# Mutating a minibinder against a DUF1273 protein

The target is a DUF1273 domain-containing protein from Eubacteriales.

Target sequence: MEKIKTCCVTGHRDLSEEQKAKIDELLRREILMAIEDGYTHFISGFAAGADLLFAEIVNELKANYPITLEAAIPYPGRMKTPDKTFQRLIRCCDVVKIHADAYFKGCYMRRNCYMVDQSQRVIAVYDGRSTGGTAATVRYAKGKEVRVVWRM

Starting binder sequence: SKEVAKKYKKLFDEIAALQIKNGVITTKKQYEELLSEFKKVKTNMEYYDVLLDILAQVIDVAQSKGNKEFEKQLKEKKAEVKKLFEENQ

Predicted structure:
Amino acid sequence: MEKIKTCCVTGHRDLSEEQKAKIDELLRREILMAIEDGYTHFISGFAAGADLLFAEIVNELKANYPITLEAAIPYPGRMKTPDKTFQRLIRCCDVVKIHADAYFKGCYMRRNCYMVDQSQRVIAVYDGRSTGGTAATVRYAKGKEVRVVWRM
Amino acid sequence: SKEVAKKYKKLFDEIAALQIKNGVITTKKQYEELLSEFKKVKTNMEYYDVLLDILAQVIDVAQSKGNKEFEKQLKEKKAEVKKLFEENQ
């Protein structure tokens, strides 16, 4: 049986406005390529920065393509964030899954592992020098198609 | 160097103290797990990455709770960590 082809994103949170403009262009290109390659389900961790840019682009593209957006949330309290972009976009999701009952340090990595496990392609907004959560997610994605999008 | 490691440890301690004061760390086990991750690293880059990862998660928590003073204090520590990293490249 054919699986739903799923693509997720991992990447940095703290992007300048100049970086956001450049990364927006690159992410849009990568998402359109995934759509052309038959991907129909897209998962964002809904973190600030790369995750929300990805979610915004996927949501926009729903007007023209039969694609779905999923939010993978590490713990329930995250849903209370005052981030206006988060609050607007979370309501646009086709699926919202919460991966822990409360905050603990590992809940973010648990969420990241879920996203990679569900996906055949990972788009990484990754500067090559940071090894934090993005680097760990990329290492976890061994065996998946990882497409690196550099930020400046 | 041992001098740099002591400076990173001071920042780790201050960041942990902020988490305790603000209810993010409430058990000895939570603290020990955090300390264990910190103790695994040795290089300037590794210290930087560990502390930035901790700060990113805890800043999200502060924002989600609407705790602006906690958020501000964490961002100040983030700036201190970045400065220490840059000074020792």

All structures and binding outcomes here are computed predictions, not measurements.

## 1. Gln57Glu

In the starting binder, Gln57 on helix 3 hydrogen-bonds to target Tyr103 and rests against target Tyr108. With Gln57Glu, predicted affinity is preserved.

Glu57 keeps both partners and adds a salt bridge to target Lys105, but binder Leu34 loses that lysine and binder Asp49 loses target Thr131. Gains and losses may cancel. The starting binder remains the current lead.

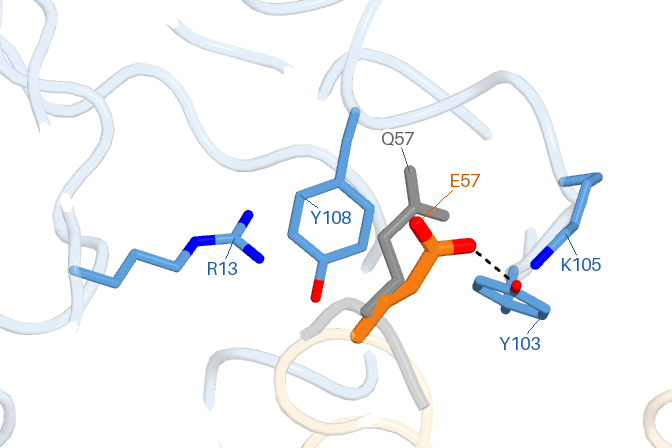
Gln57Glu, with the old side chain gray, the new one orange, and target Arg13, Tyr103, Lys105 and Tyr108 blue. The close-ups each come from a single predicted structure, whose polar contacts are dashed; the text goes by what most predictions agree on, which may be fewer bonds.

## 2. Asp53Glu and Ala56Asn

On binder helix 3, Asp53 only grazes target Lys105 and Gly133, while Ala56 lies against target Arg13. Relative to the current lead, Asp53Glu with Ala56Asn is predicted to favor complex formation strongly.

Asn56 stays against target Arg13, adds a backbone hydrogen bond to it, and hydrogen-bonds to target Asp14. Glu53 still makes only glancing contact. The new polar bonds are the likelier explanation, although neither mutation is tested alone. Both are carried forward.

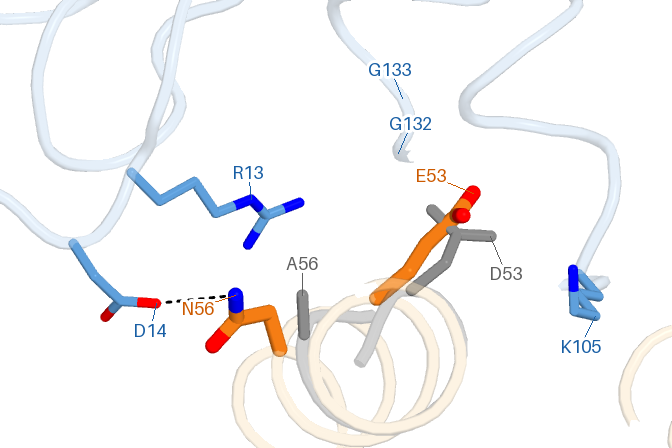
Asp53Glu and Ala56Asn with target Arg13, Asp14, Lys105, Gly132 and Gly133.

## 3. Met45Arg and Asn56Glu

This design replaces Met45, which meets target Arg129 from early in helix 3, and Asn56, the partner of target Arg13 and Asp14. Its predicted affinity is far lower than the current lead's.

Arg45 pairs with target Asp127 but brings positive charge near target Arg129. Glu56 loses the asparagine's hydrogen bonds, and binder Lys78 loses its salt bridge to target Asp14. Repulsion, lost bonds or both could be responsible, and neither mutation is kept.

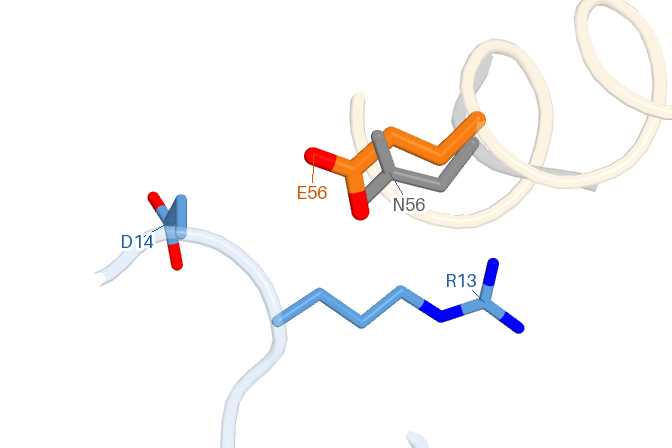
Asn56Glu beside target Arg13 and Asp14.

## 4. Tyr48Asp and Asp49Tyr

On binder helix 3, Tyr48 brushes target Arg129. Its neighbor Asp49 forms a salt bridge with that arginine, hydrogen-bonds to target Thr131 and touches target Gly132. Together, Tyr48Asp and Asp49Tyr impair predicted binding and are dropped.

Asp48 takes over the salt bridge, and Tyr49 hydrogen-bonds to target His12, Asp127 and Arg129. These bonds may not make up for removing the acid at 49, though the contacts give no clear explanation.

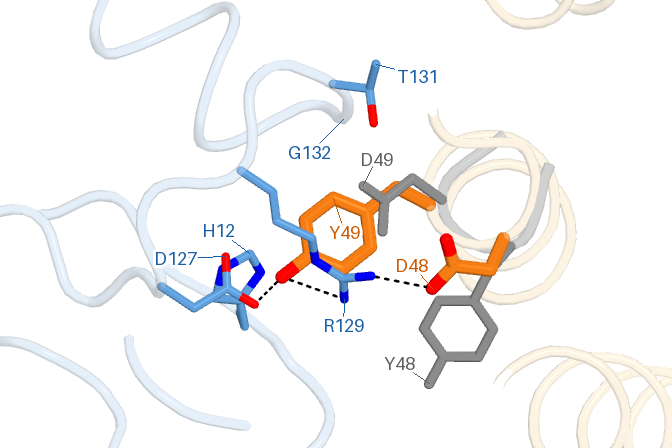
Tyr48Asp and Asp49Tyr among target His12, Asp127, Arg129 and Thr131.

## 5. Val61Tyr

Val61, late in binder helix 3, sits against target Tyr103. If Val61Tyr is introduced, binding is expected to improve.

Tyr61 retains that contact and gains a backbone hydrogen bond to target Tyr75. A broad ring plausibly suits these aromatic neighbors better than a small, branched valine, enough to outweigh hydrogen bonds lost at binder Asn56, Gln57 and Ser64. This design becomes the current lead.

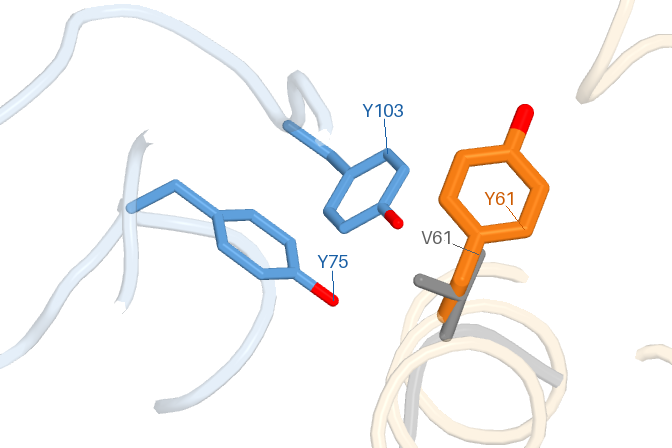
Val61Tyr with target Tyr75 and Tyr103.

## 6. Tyr48Arg and Lys82Arg

Binder Tyr48 scarcely reaches target Arg129, while Lys82 on binder helix 4 forms a salt bridge with target Asp14. When both become arginine, computed affinity holds about steady.

Arg82 preserves the bridge, as a swap between basic residues often does. Arg48 approaches the like charges of target Arg129 and Arg151 without evident net cost, perhaps because it lies at the interface's edge. The current lead is unchanged.

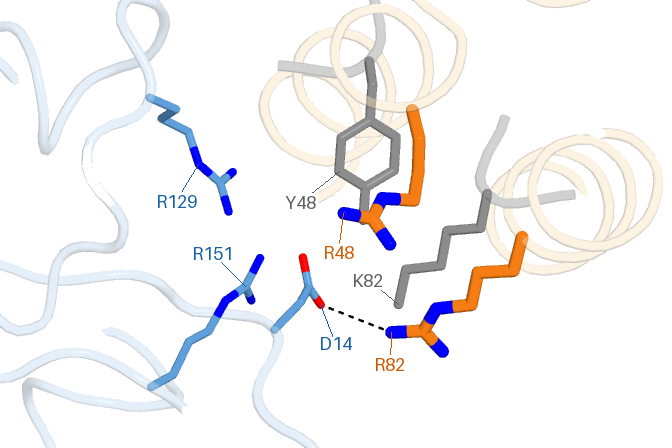
Tyr48Arg and Lys82Arg with target Asp14, Arg129 and Arg151.

## 7. Met45Trp and Asp60Glu

Binder Met45 touches target Arg129. Asp60, also on helix 3, forms salt bridges with target Arg13 and Arg78 and a hydrogen bond with target Tyr108. Against the current lead, Met45Trp with Asp60Glu is predicted to disfavor complex formation.

Both new residues keep these partners, so the contacts do not explain the decline. The longer acid may fit less comfortably, or the tryptophan may be too bulky. Neither is retained.

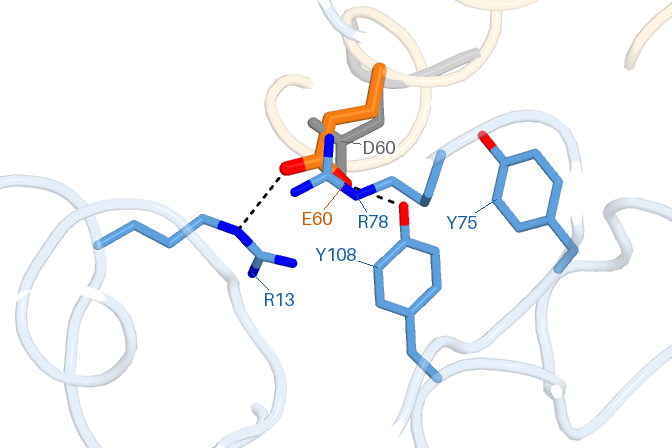
Asp60Glu among target Arg13, Tyr75, Arg78 and Tyr108.

## 8. Gln57Ile and Gln63Val

Two glutamines on binder helix 3 become hydrophobic: Gln57, which contacts target Tyr108, and Gln63, which lies against target Pro82. Modelled affinity is much lower than that of the current lead, which stands.

Ile57 contacts target Tyr103 and Tyr108, but Val63 hardly reaches target Thr81 and Pro82. Poorer packing by the short, branched valine is a plausible cause, though the isoleucine may contribute.

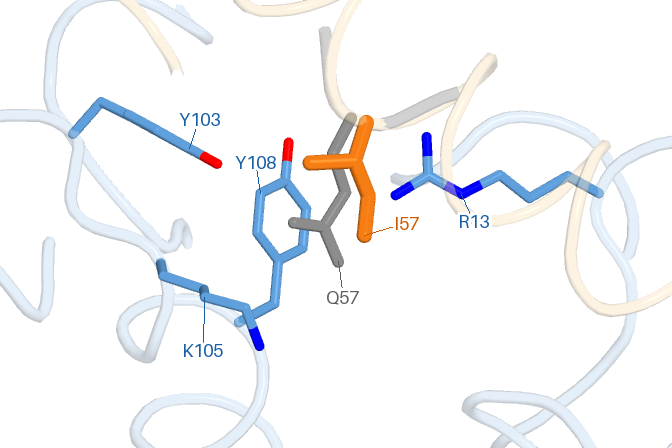
Gln57Ile near target Arg13, Tyr103, Lys105 and Tyr108.

## 9. Glu46Asn and Asp49Asn

Glu46 and Asp49 on binder helix 3 both contact target Thr131, and Asp49 also pairs with target Arg129. Changing both to asparagine weakens predicted binding, so the design is set aside.

Asn46 only skims the target loop. Asn49 hydrogen-bonds to target Arg129 but gives up the salt bridge and the threonine contact. Neutral amides probably complement this basic patch less well than acids do.

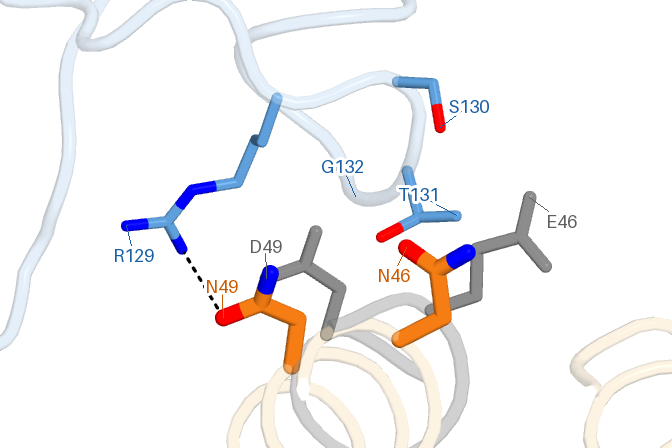
Glu46Asn and Asp49Asn along target Arg129, Ser130, Thr131 and Gly132.

## 10. Met45Glu and Asp49Arg

Binder Met45 and Asp49 share target Arg129, through packing and a salt bridge respectively. If Met45Glu and Asp49Arg are introduced, binding is expected to weaken.

Glu45 lies near the negative target Asp127, and Arg49 near the positive target Arg129. Trading an attraction for like-charge pairings probably accounts for the loss, though each mutation's share is unknown. Both are discarded.

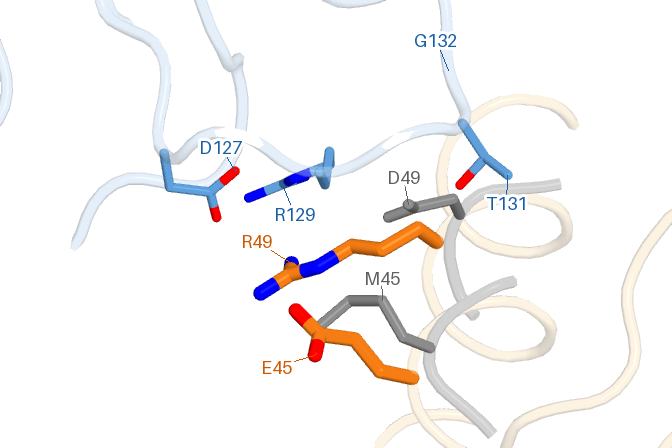
Met45Glu and Asp49Arg with target Asp127, Arg129, Thr131 and Gly132.

## 11. Glu37Trp and Asp60Tyr

Glu37 on binder helix 2 forms a salt bridge with target Lys105, while binder Asp60 engages target Arg13, Arg78 and Tyr108. With Glu37Trp and Asp60Tyr, predicted affinity falls sharply.

The complex cannot be modelled reliably, so the new contacts are unknown. Large neutral rings cannot replace the salt bridges and may also crowd the interface. The current lead stays.

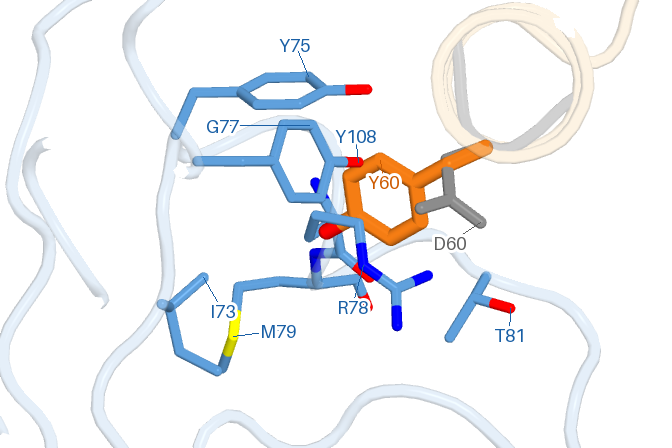
Asp60Tyr laid onto the current lead's pose, near target Tyr75, Arg78, Thr81 and Tyr108.

## 12. Asp60Arg and Gln63Arg

Arginine now replaces both binder Asp60, the partner of target Arg13 and Arg78, and binder Gln63, which meets target Pro82. Relative to the current lead, the pair is predicted to disfavor complex formation heavily, and it is rejected.

No trustworthy binding arrangement emerges. Reversing the charge beside the target's arginines is a likely cause, but the effect of Arg63 cannot be separated out.

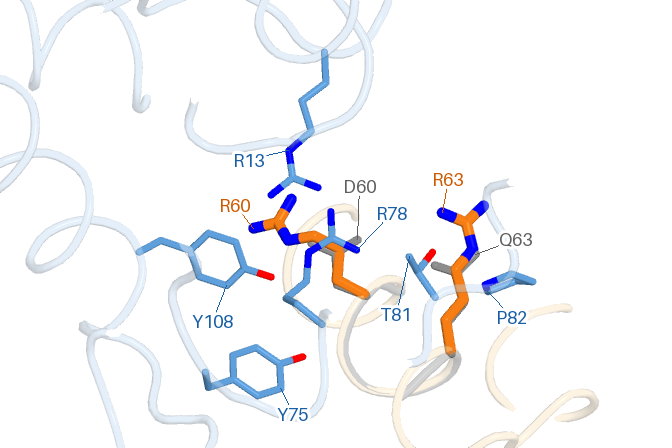
Asp60Arg and Gln63Arg superimposed on the current lead's pose, with target Arg13, Arg78, Pro82 and Tyr108.

## 13. Gln63Thr

Here only binder Gln63, resting on target Pro82, is changed. The Gln63Thr design has lower predicted affinity than the current lead and is not kept.

Thr63 still touches the proline, so no lost partner explains the result. A short, branched side chain may cover it less well than glutamine, which would also fit the earlier valine design.

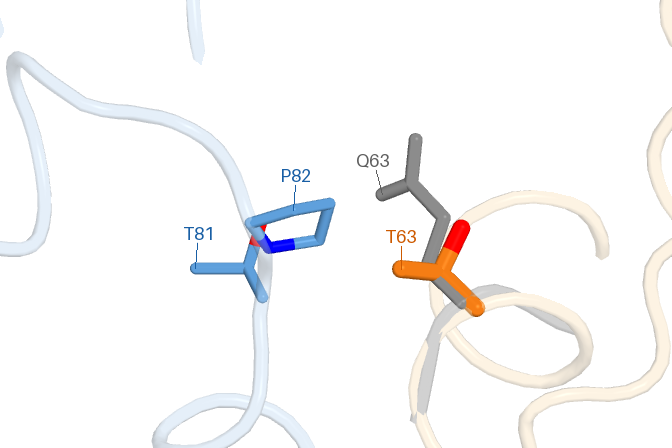
Gln63Thr beside target Thr81 and Pro82.

## 14. Tyr61Trp

Binder Tyr61 leans on target Tyr103 and makes a backbone hydrogen bond to target Tyr75. Tyr61Trp leaves predicted binding about where it was.

Trp61 reproduces both interactions, suggesting that a large aromatic surface matters more here than the tyrosine hydroxyl. The current lead keeps Tyr61.

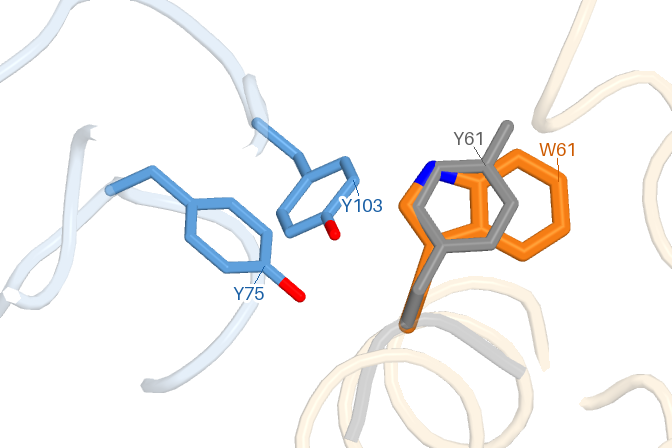
Tyr61Trp with target Tyr75 and Tyr103.

## 15. Ser64Thr

Ser64, near the end of binder helix 3, sits against Gly77 in a target helix. If it becomes threonine, binding is expected to weaken.

Thr64 keeps that contact, and binder Gln57 gains contacts with target Tyr103. However, binder Tyr61 loses its bond to target Tyr75, and binder Lys82 its bridge to target Asp14. Glycine allows close approach, so even an extra methyl group may shift the binder. Serine is retained.

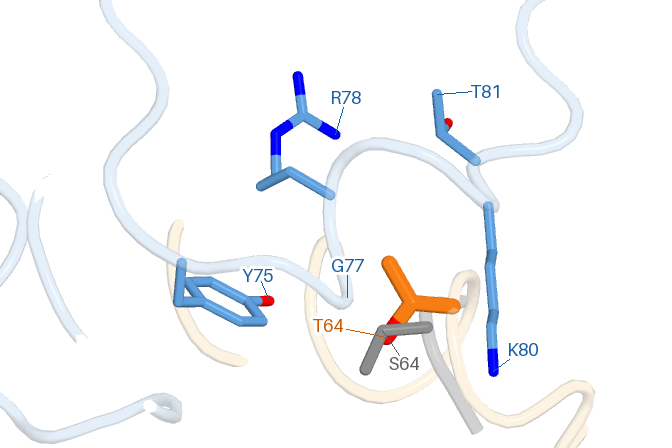
Ser64Thr near target Tyr75, Gly77, Arg78, Lys80 and Thr81.

## 16. Gln63Asn and Ser64Gln

This design shortens binder Gln63, next to target Pro82, and lengthens binder Ser64, next to target Gly77. With both mutations, predicted affinity drops steeply, and neither is adopted.

The binder's placement is too uncertain to assign contacts. Lost reach at 63 and excess bulk at 64 would both agree with the single threonine mutations.

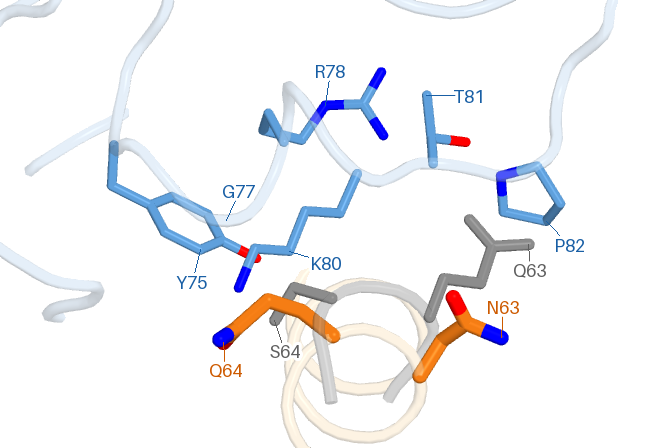
Gln63Asn and Ser64Gln laid onto the current lead's pose, with target Gly77, Thr81 and Pro82.

## What the predictions favor

The best design overall is design 5, carrying Asp53Glu, Ala56Asn and Val61Tyr. Its interface is confidently modelled, and its predicted binding is far better than the starting binder's.

Final binder sequence: SKEVAKKYKKLFDEIAALQIKNGVITTKKQYEELLSEFKKVKTNMEYYDVLLEILNQVIDYAQSKGNKEFEKQLKEKKAEVKKLFEENQ

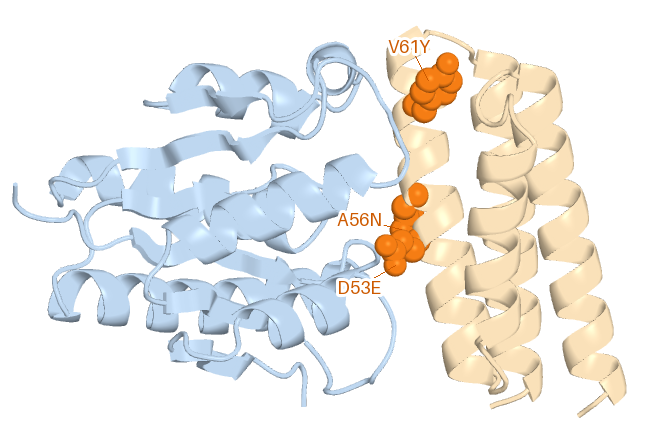
The final complex, with the target pale blue, the binder pale orange and the mutated side chains as orange spheres.

Binder helix 3 carries most of the interface. The predictions favor aspartate at 60, facing target Arg13, Arg78 and Tyr108, and at 49, facing target Arg129 and Thr131. They also favor Asn56, a neutral hydrogen-bonding partner for target Asp14, together with Glu53, which bonds to the backbone of target Gly133 in the final complex. All these preferences come from paired mutations.

Single mutations support a large aromatic at 61 against target Tyr103, glutamine over threonine at 63 against target Pro82, and a small serine at 64 against target Gly77. From the flanking helices, binder Glu37 pairs with target Lys105, and binder Lys78 and Lys82 with target Asp14.

The predictions argue against removing or reversing the negative charges at binder positions 49 and 60, putting an acid at 56, shortening 63 or enlarging 64.